Changes to a minibinder against a Neisseria meningitidis toxin-domain protein

The target is the Novel toxin 21 domain-containing protein of Neisseria meningitidis, possibly a single domain of it: MVKTADGYKAIAHIQAGDRVLSKDEASGKTEYKPVTARYGNPYQETVYIEVSDGIGNSQTLVSNKIHPFYSQGKWIQADRLKKGDTLLSESGAKQTVQNITLKQQPLKAYNLTVADWHTYFVKSSQAETEGVWVHNDCSSRKTPSTPVYENDSEAYAAAKKLGYRKIKERTRNDAAIFKKGKSYISRDVDSHNGGAWKEASSPKNLNRKETRNGTFDKNLNRIGD

The starting binder has 63 residues and three helices: SEEDEKLEKLIDWYIEEFKKIFLDVSEDDILMFLDTLFVSSDKEYTYDEVYENAYVFLLGDGI

This is the structural model for those sequences.
């Protein structure tokens, strides 16, 4: 559940243009800011984060390993949280980590890009607690001009780790193409937006910006057109 | 390979079964789940194990 201007809403139902509660790290101000994109990506592992508000309420947050949570002045990715770490609530109150469990379990993990401040508040659907402050880890882009993967060997190693297999077709720019189900990726040779991958529904569609599904980071989070 | 073809046939079978069960879920999301499950492990899964993982993946609200 994400804190919106209309109350808490399931993240799977958030759309671009929805207004979510955001907090500026620099100023500490909170405002409702528009969502610019929502992404849902597959991860092979799931992190369960049990937290307590200290007044009888608890919740379990379900996260990928890398999603950043604000704790004690730092952004800490989910799998590095420890018992006793405090998360920040909407009001400024703390919720304390009681347990962290990592499971070898597929998760479709959602993330939002939020205008200006890149942060939002999440809670479990059945919790009576406040939402906790999280960052969209895909707001960071590599400086353009340097490709993330310089050659097919680097791309192959990364694509295999993502569960893709090389096919014999290649792009017009002579980059290897990798397939997973109906998804086709090739390394972003230009990295104009700091992207690692281009993705499309067919090898042919990879060759044109108009037919691609966009530009993606190392973990296949969409970062642009 | 024969192993890749066998896996693709198994995935196609699960897609057709799960389309009947998860009525509001796209075929692309079902495929995304099955690719994630079967590529990440050499474990042989029972139908019930696949279904239980599918329920969490396809109907979950994780971040």
């Amino acid at each position: 559940m994400v804190k919106t201007a209309d109350g808490y809403k399931a993240i799977a139902h958030i759309q671009a243009g929805d207004r979510v509660l955001s907090k500026d790290e620099a100023s500490g101000k909170t405002e409702y800011k528009p969502v610019t994109a929502r992404y849902g990506n597959p991860y092979q592992e799931t992190v369960y984060i049990e937290v307590s508000d200290g007044i009888g309420n608890s919740q379990t947050l379900v996260s990928n390993k890398i999603h950043p949570f604000y704790s004690q002045g730092k952004w800490i990715q989910a799998d590095r949280l420890k018992k006793g770490d405090t998360l920040l609530s909407e009001s400024g109150a703390k919720q304390t980590v009681q347990n962290i469990t990592l499971k070898q379990q597929p998760l479709k993990a959602y993330n939002l890009t939020v205008a200006d401040w890149h942060t939002y508040f999440v809670k479990s659907s059945q919790a009576e607690t406040e939402g906790v402050w999280v960052h969209n880890d895909c707001s960071s882009r590599k400086t353009p001009s340097t490709p993330v993967y310089e050659n097919d060997s680097e791309a192959y190693a990364a694509a295999k780790k993502l569960g893709y297999r090389k096919i014999k077709e290649r792009t017009r720019n002579d980059a290897a193409i990798f397939k997973k189900g109906k998804s086709y990726i090739s390394r972003d040779v230009d990295s104009h937006n700091g992207g690692a991958w281009k993705e499309a529904s067919s090898p042919k569609n990879l060759n044109r910006k108009e037919t691609r599904n966009g530009t993606f980071d190392k973990n296949l989070n969409r970062i642009g057109d | 390979s024969e192993e890749d073809e066998k896996l693709e046939k198994l995935i196609d079978w699960y897609i057709e079964e799960f389309k009947k069960i998860f009525l509001d879920v796209s075929e692309d999301d079902i495929l995304m789940f099955l690719d994630t499950l079967f590529v990440s492990s050499d474990k042989e899964y029972t139908y019930d194990e696949v279904y239980e993982n599918a329920y969490v993946f396809l109907l979950g609200d994780g971040i």

Everything said here about structure and binding comes from computational prediction, and none of it has been measured.

In the starting complex, binder helices 2 and 3 lie across a patch formed by target P42, Q44 and P106 to K108. The binder's tail, D61 to I63, hydrogen-bonds to the target's backbone, while binder E8 and D29 form salt bridges with target R165 and K108, respectively. Each candidate is made from the baseline, the best design so far, and compared with it.

Candidate 1. D4E, in helix 1, scores level with the baseline. Neither acidic side chain holds a steady contact with the target. The salt bridge from binder E8 to target R165 disappears at no evident cost, and the starting design remains the baseline.

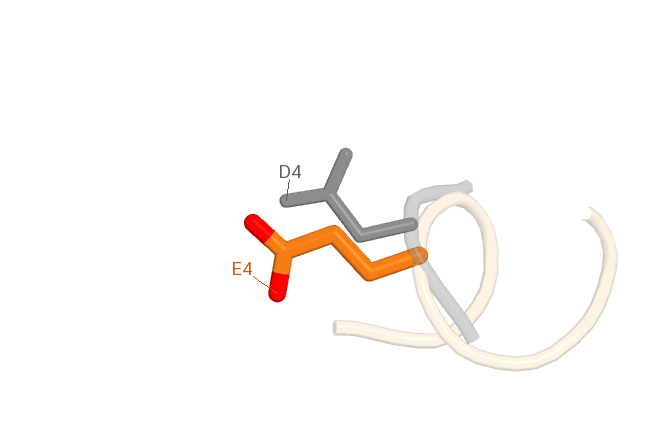
D4E, with the old side chain gray and the new one orange; target residues, blue in close-ups, are too distant to appear here. In every panel, a dashed line is a polar contact in that particular model; the text counts only contacts that most of the models share.

Candidate 2. D61K, in the tail, is predicted to destabilize the complex greatly and is dropped. The aspartate hydrogen-bonds to the backbone of target M1, I11 and A12 and rests against A10. Lysine only grazes target S125, and the binder shifts. A carboxylate can accept hydrogen bonds from backbone amides and a lysine side chain cannot, which probably explains the loss.

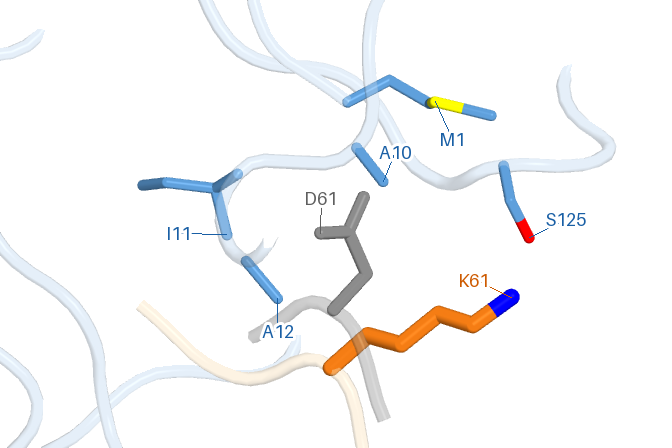
D61K with target M1, A10, I11, A12 and S125.

Candidate 3. With T36L in helix 2 and D61M in the tail, computed binding goes down. Threonine touches target P42, Q44 and P106, whereas leucine keeps only P106. Methionine loses the aspartate's hydrogen bonds, and the binder again moves. This fits a need for an acceptor at position 61, though either change could contribute. Neither is kept.

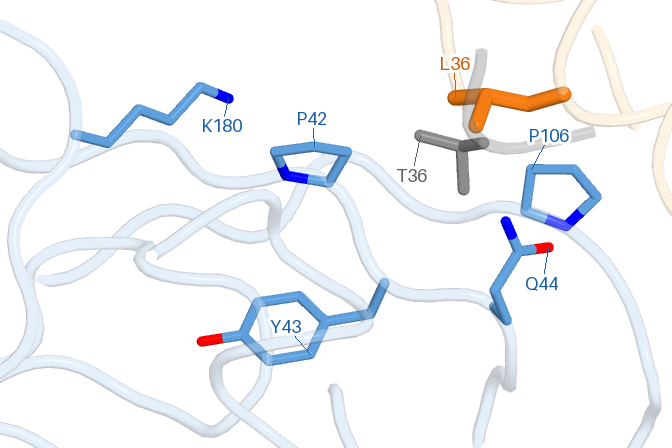
T36L with target P42, Y43, Q44, P106 and K180.

Candidate 4. F57I in helix 3, together with I63S in the tail, scores far below the baseline and is set aside. F57 covers target P42, P106, L107 and K108, and I63 nestles among target S63, H67, F69 and V122. The candidate cannot be placed reliably on the target, so its contacts are unknown. Shrinking two hydrophobic anchors at once is a likely cause.

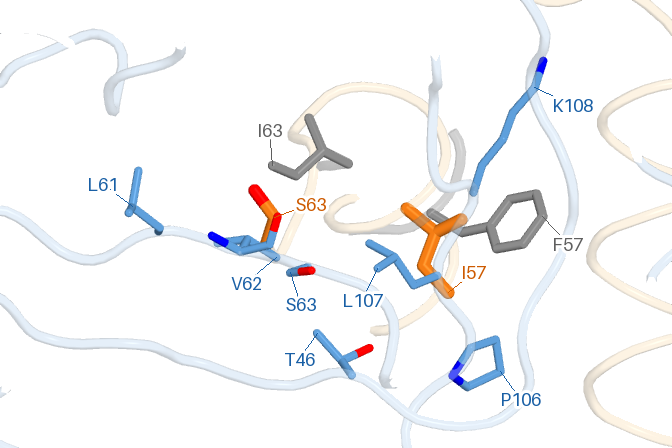
F57I and I63S, laid onto the baseline's pose, with target T46, L61, V62, S63 and P106 to K108.

Candidate 5. S40P, in the loop after helix 2, and N53M, in helix 3, are together predicted to stabilize the complex. Proline keeps the serine's contact with target Q44 and may stiffen the loop. Methionine lies against target Q105, which asparagine scarcely reached. Either could supply the gain, which comes despite losing the bridge from binder E8 to target R165. Both enter the baseline.

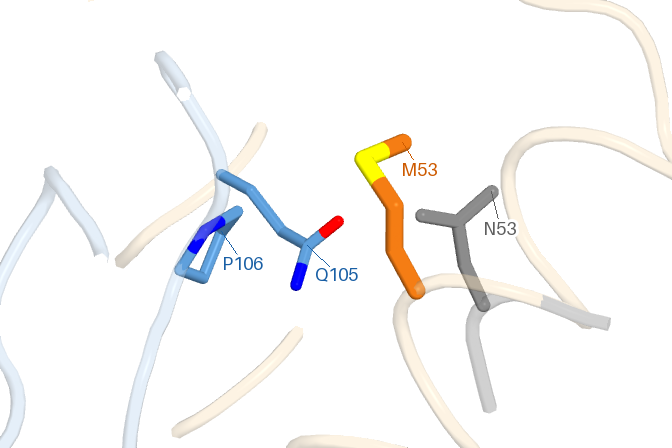
N53M with target Q105 and P106.

Candidate 6. D35T, in helix 2, scores above the baseline and is carried forward. Aspartate had no steady partner, but threonine hydrogen-bonds with target S153 and sits against S153, Y156 and A157 on a target helix. Helix 1 also engages: binder D4, L7 and E8 meet target K166, Y156 and R165, respectively, although binder T36 leaves target P42. Removing a charge that is costly to bury plausibly lets these surfaces close together.

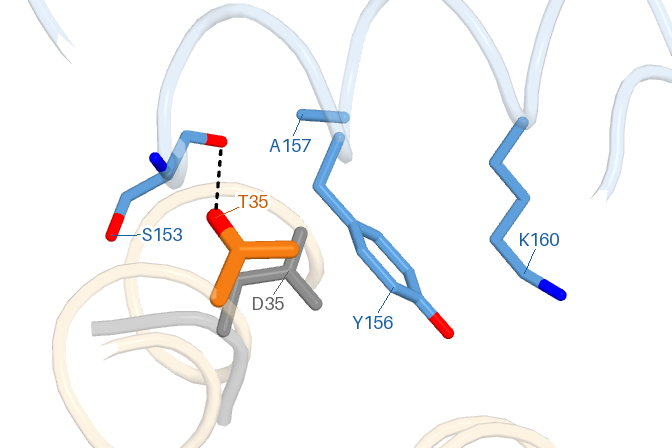
D35T with target S153, Y156, A157 and K160.

Candidate 7. With Y55K, in helix 3, computed binding goes up, and the lysine joins the baseline. Neither residue makes a lasting contact with the target, so the contacts do not explain the gain.

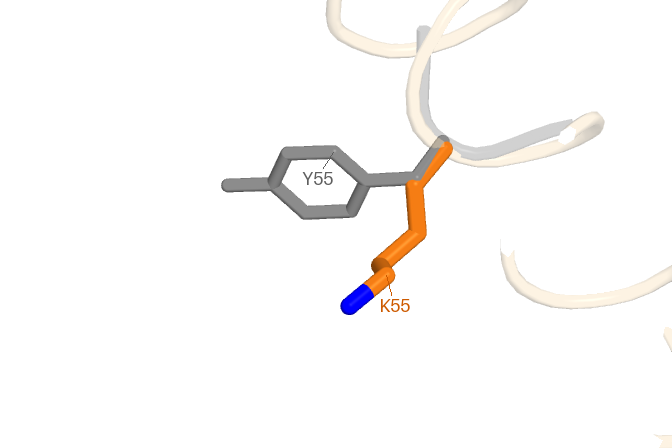
Y55K, with no target residue near enough to draw.

Candidate 8. T35V, in helix 2, leaves computed binding about unchanged, so threonine stays. Valine has a similar shape and still fits against target S153, Y156 and A157. It keeps the hydrogen bond from its backbone to S153 but lacks the one made by threonine's hydroxyl. Compact, uncharged packing therefore seems to matter more here than that hydroxyl.

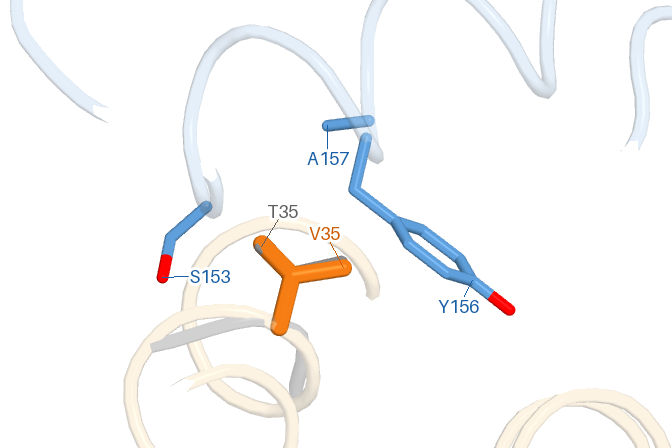
T35V with target S153, Y156 and A157.

Candidate 9. L7S in helix 1 and D28L in helix 2 are predicted to destabilize the complex severely, and both are discarded. Serine gives up the leucine's contact with target Y156. At position 28, leucine cannot replace the salt bridge to target K161 and merely brushes A157. Losing a hydrophobic contact and a charge pair together probably outweighs the new hydrogen bonds from helix 2 to target S153.

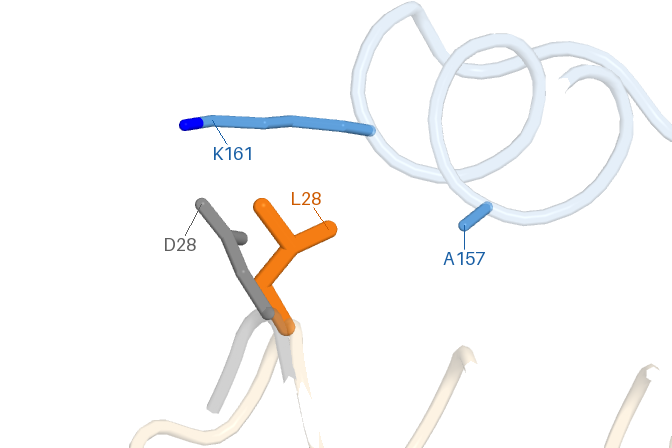
D28L with target A157 and K161.

Candidate 10. L37V, in helix 2, scores below the baseline, so leucine is retained. The shorter valine hardly reaches target P106, and binder F33 loses its contact there too, while binder P40 leaves target Q44. Leucine's reach appears to help seat the surrounding residues on this patch.

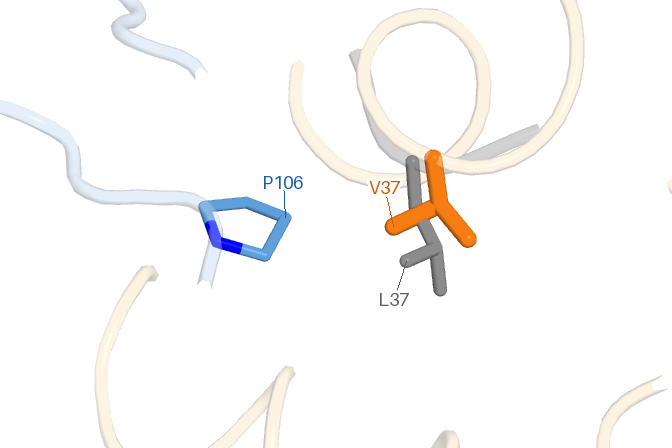
L37V with target P106.

Candidate 11. When I15V in helix 1 is paired with D28T in helix 2, computed binding falls and the baseline stands. I15 only skimmed target K160, and valine has no steady contact. Threonine loses the salt bridge to target K161, and binder D4 and L7 lose packing as well. Both candidates that remove D28 fare worse, suggesting its charge matters, but neither isolates it.

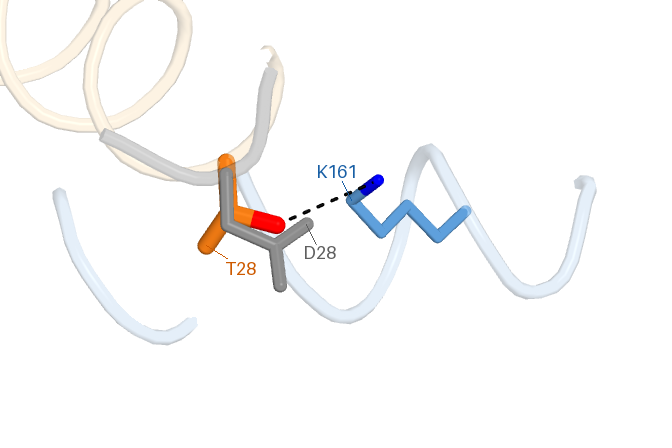
D28T with target K161.

Candidate 12. S1D, at the binder's N-terminus, scores about the same as the baseline and is not adopted. Both residues lean on target K168, and the added negative charge forms no salt bridge with it.

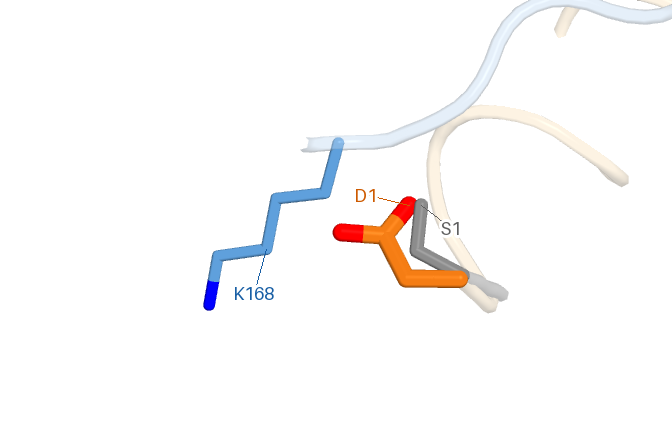
S1D with target K168.

Candidate 13. M32F in helix 2 and I63V in the tail are predicted to destabilize the complex, and neither is kept. Phenylalanine holds target P42 but trades A157 for K108 and E154, while binder D29 loses its bridge to target K108. Valine preserves the backbone hydrogen bonds at position 63 yet no longer reaches target H67 or F69. Extra bulk at 32, an underfilled pocket at 63, or both could be responsible.

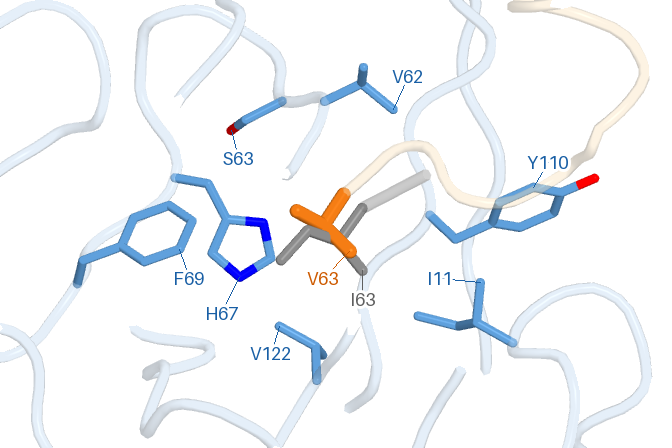
I63V with target I11, V62, S63, H67, F69, Y110 and V122.

Candidate 14. L7T, in helix 1, makes little difference to computed binding, and leucine stays. Threonine retains only a glancing contact with target Y156, so close packing from position 7 looks dispensable. This hints that D28L mattered in candidate 9, although serine may be less well tolerated than threonine.

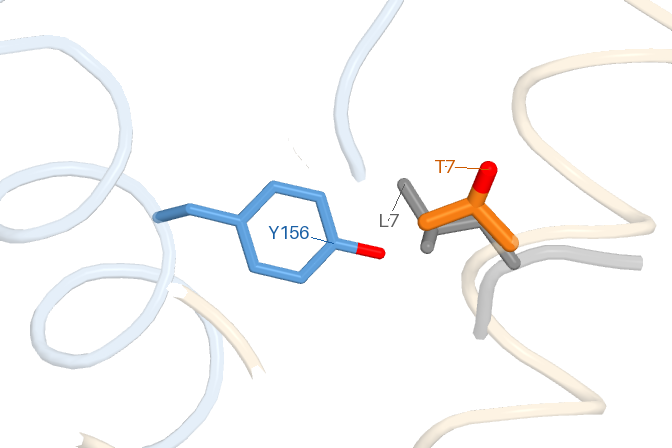
L7T with target Y156.

Candidate 15. E8F, in helix 1, scores on a par with the baseline, which is left as it is. Glutamate's salt bridges to target K160 and R165 give way to a ring lying against the same side chains. Binder E5 picks up a bridge to R165, which may help compensate.

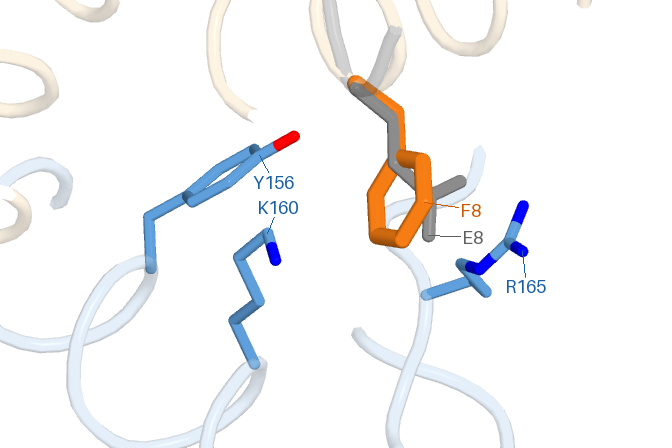
E8F with target Y156, K160 and R165.

Candidate 16. With E8R and I11Q, both in helix 1, computed binding goes down, and the pair is rejected. Neither new residue holds the target: position 8 loses K160 and R165, and position 11 loses Y156. Binder S1 and D4 also let go of target K168 and K166. Charge repulsion from arginine and lost hydrophobic packing may together loosen the helix.

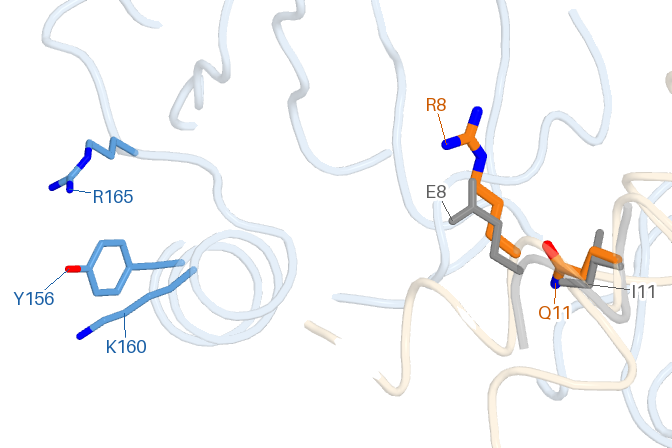
E8R and I11Q with target Y156, K160 and R165.

Candidate 17. T35D in helix 2, combined with F57Y in helix 3, scores below the baseline and is not kept. Tyrosine preserves the phenylalanine's contacts. Aspartate abandons target S153, Y156 and A157 for R165, K180 and G181, and the binder changes position. Given candidate 6, the restored charge is the likelier cause.

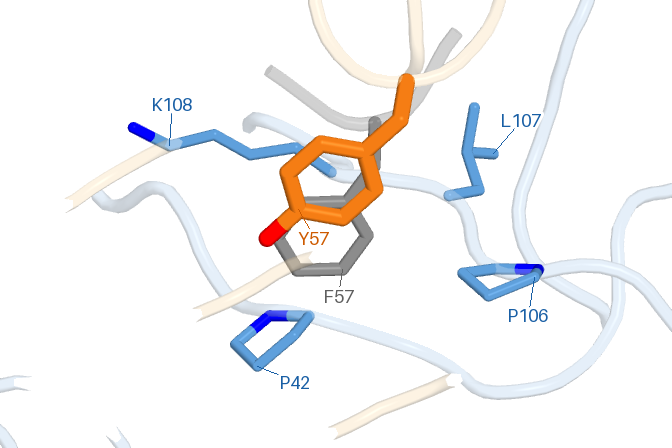
F57Y with target P42, P106, L107 and K108.

The best design is candidate 7, which carries D35T, S40P, N53M and Y55K and scores far above the start: SEEDEKLEKLIDWYIEEFKKIFLDVSEDDILMFLTTLFVPSDKEYTYDEVYEMAKVFLLGDGI

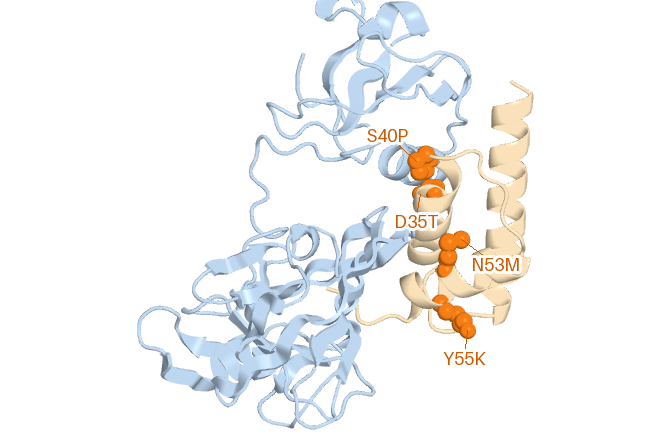
The final complex, with the target pale blue, the binder pale orange and the side chains that differ from the start as orange spheres.

For this target, the predictions favor hydrophobic cover over target P42 and P106 to K108, supplied by binder M32, F33, L37 and F57, with leucine preferred to valine at 37. They favor a tail with aspartate at 61 to accept backbone hydrogen bonds, and probably isoleucine at 63 to reach target H67 and F69. Binder position 35 does best with a compact, uncharged residue, threonine or valine, against the target helix. Binder P40 and M53 help as a pair, and K55 helps without a steady contact.

Facing the target's basic stretch from K160 to K168, the predictions appear to favor an acid at binder position 28 and accept either glutamate or phenylalanine at 8, while positions 1 and 7 show some tolerance. They disfavor lysine at 61 and aspartate at 35. On the less certain evidence of paired changes, they also argue against smaller side chains at 57 and 63, or a positive charge at 8 alongside a polar residue at 11.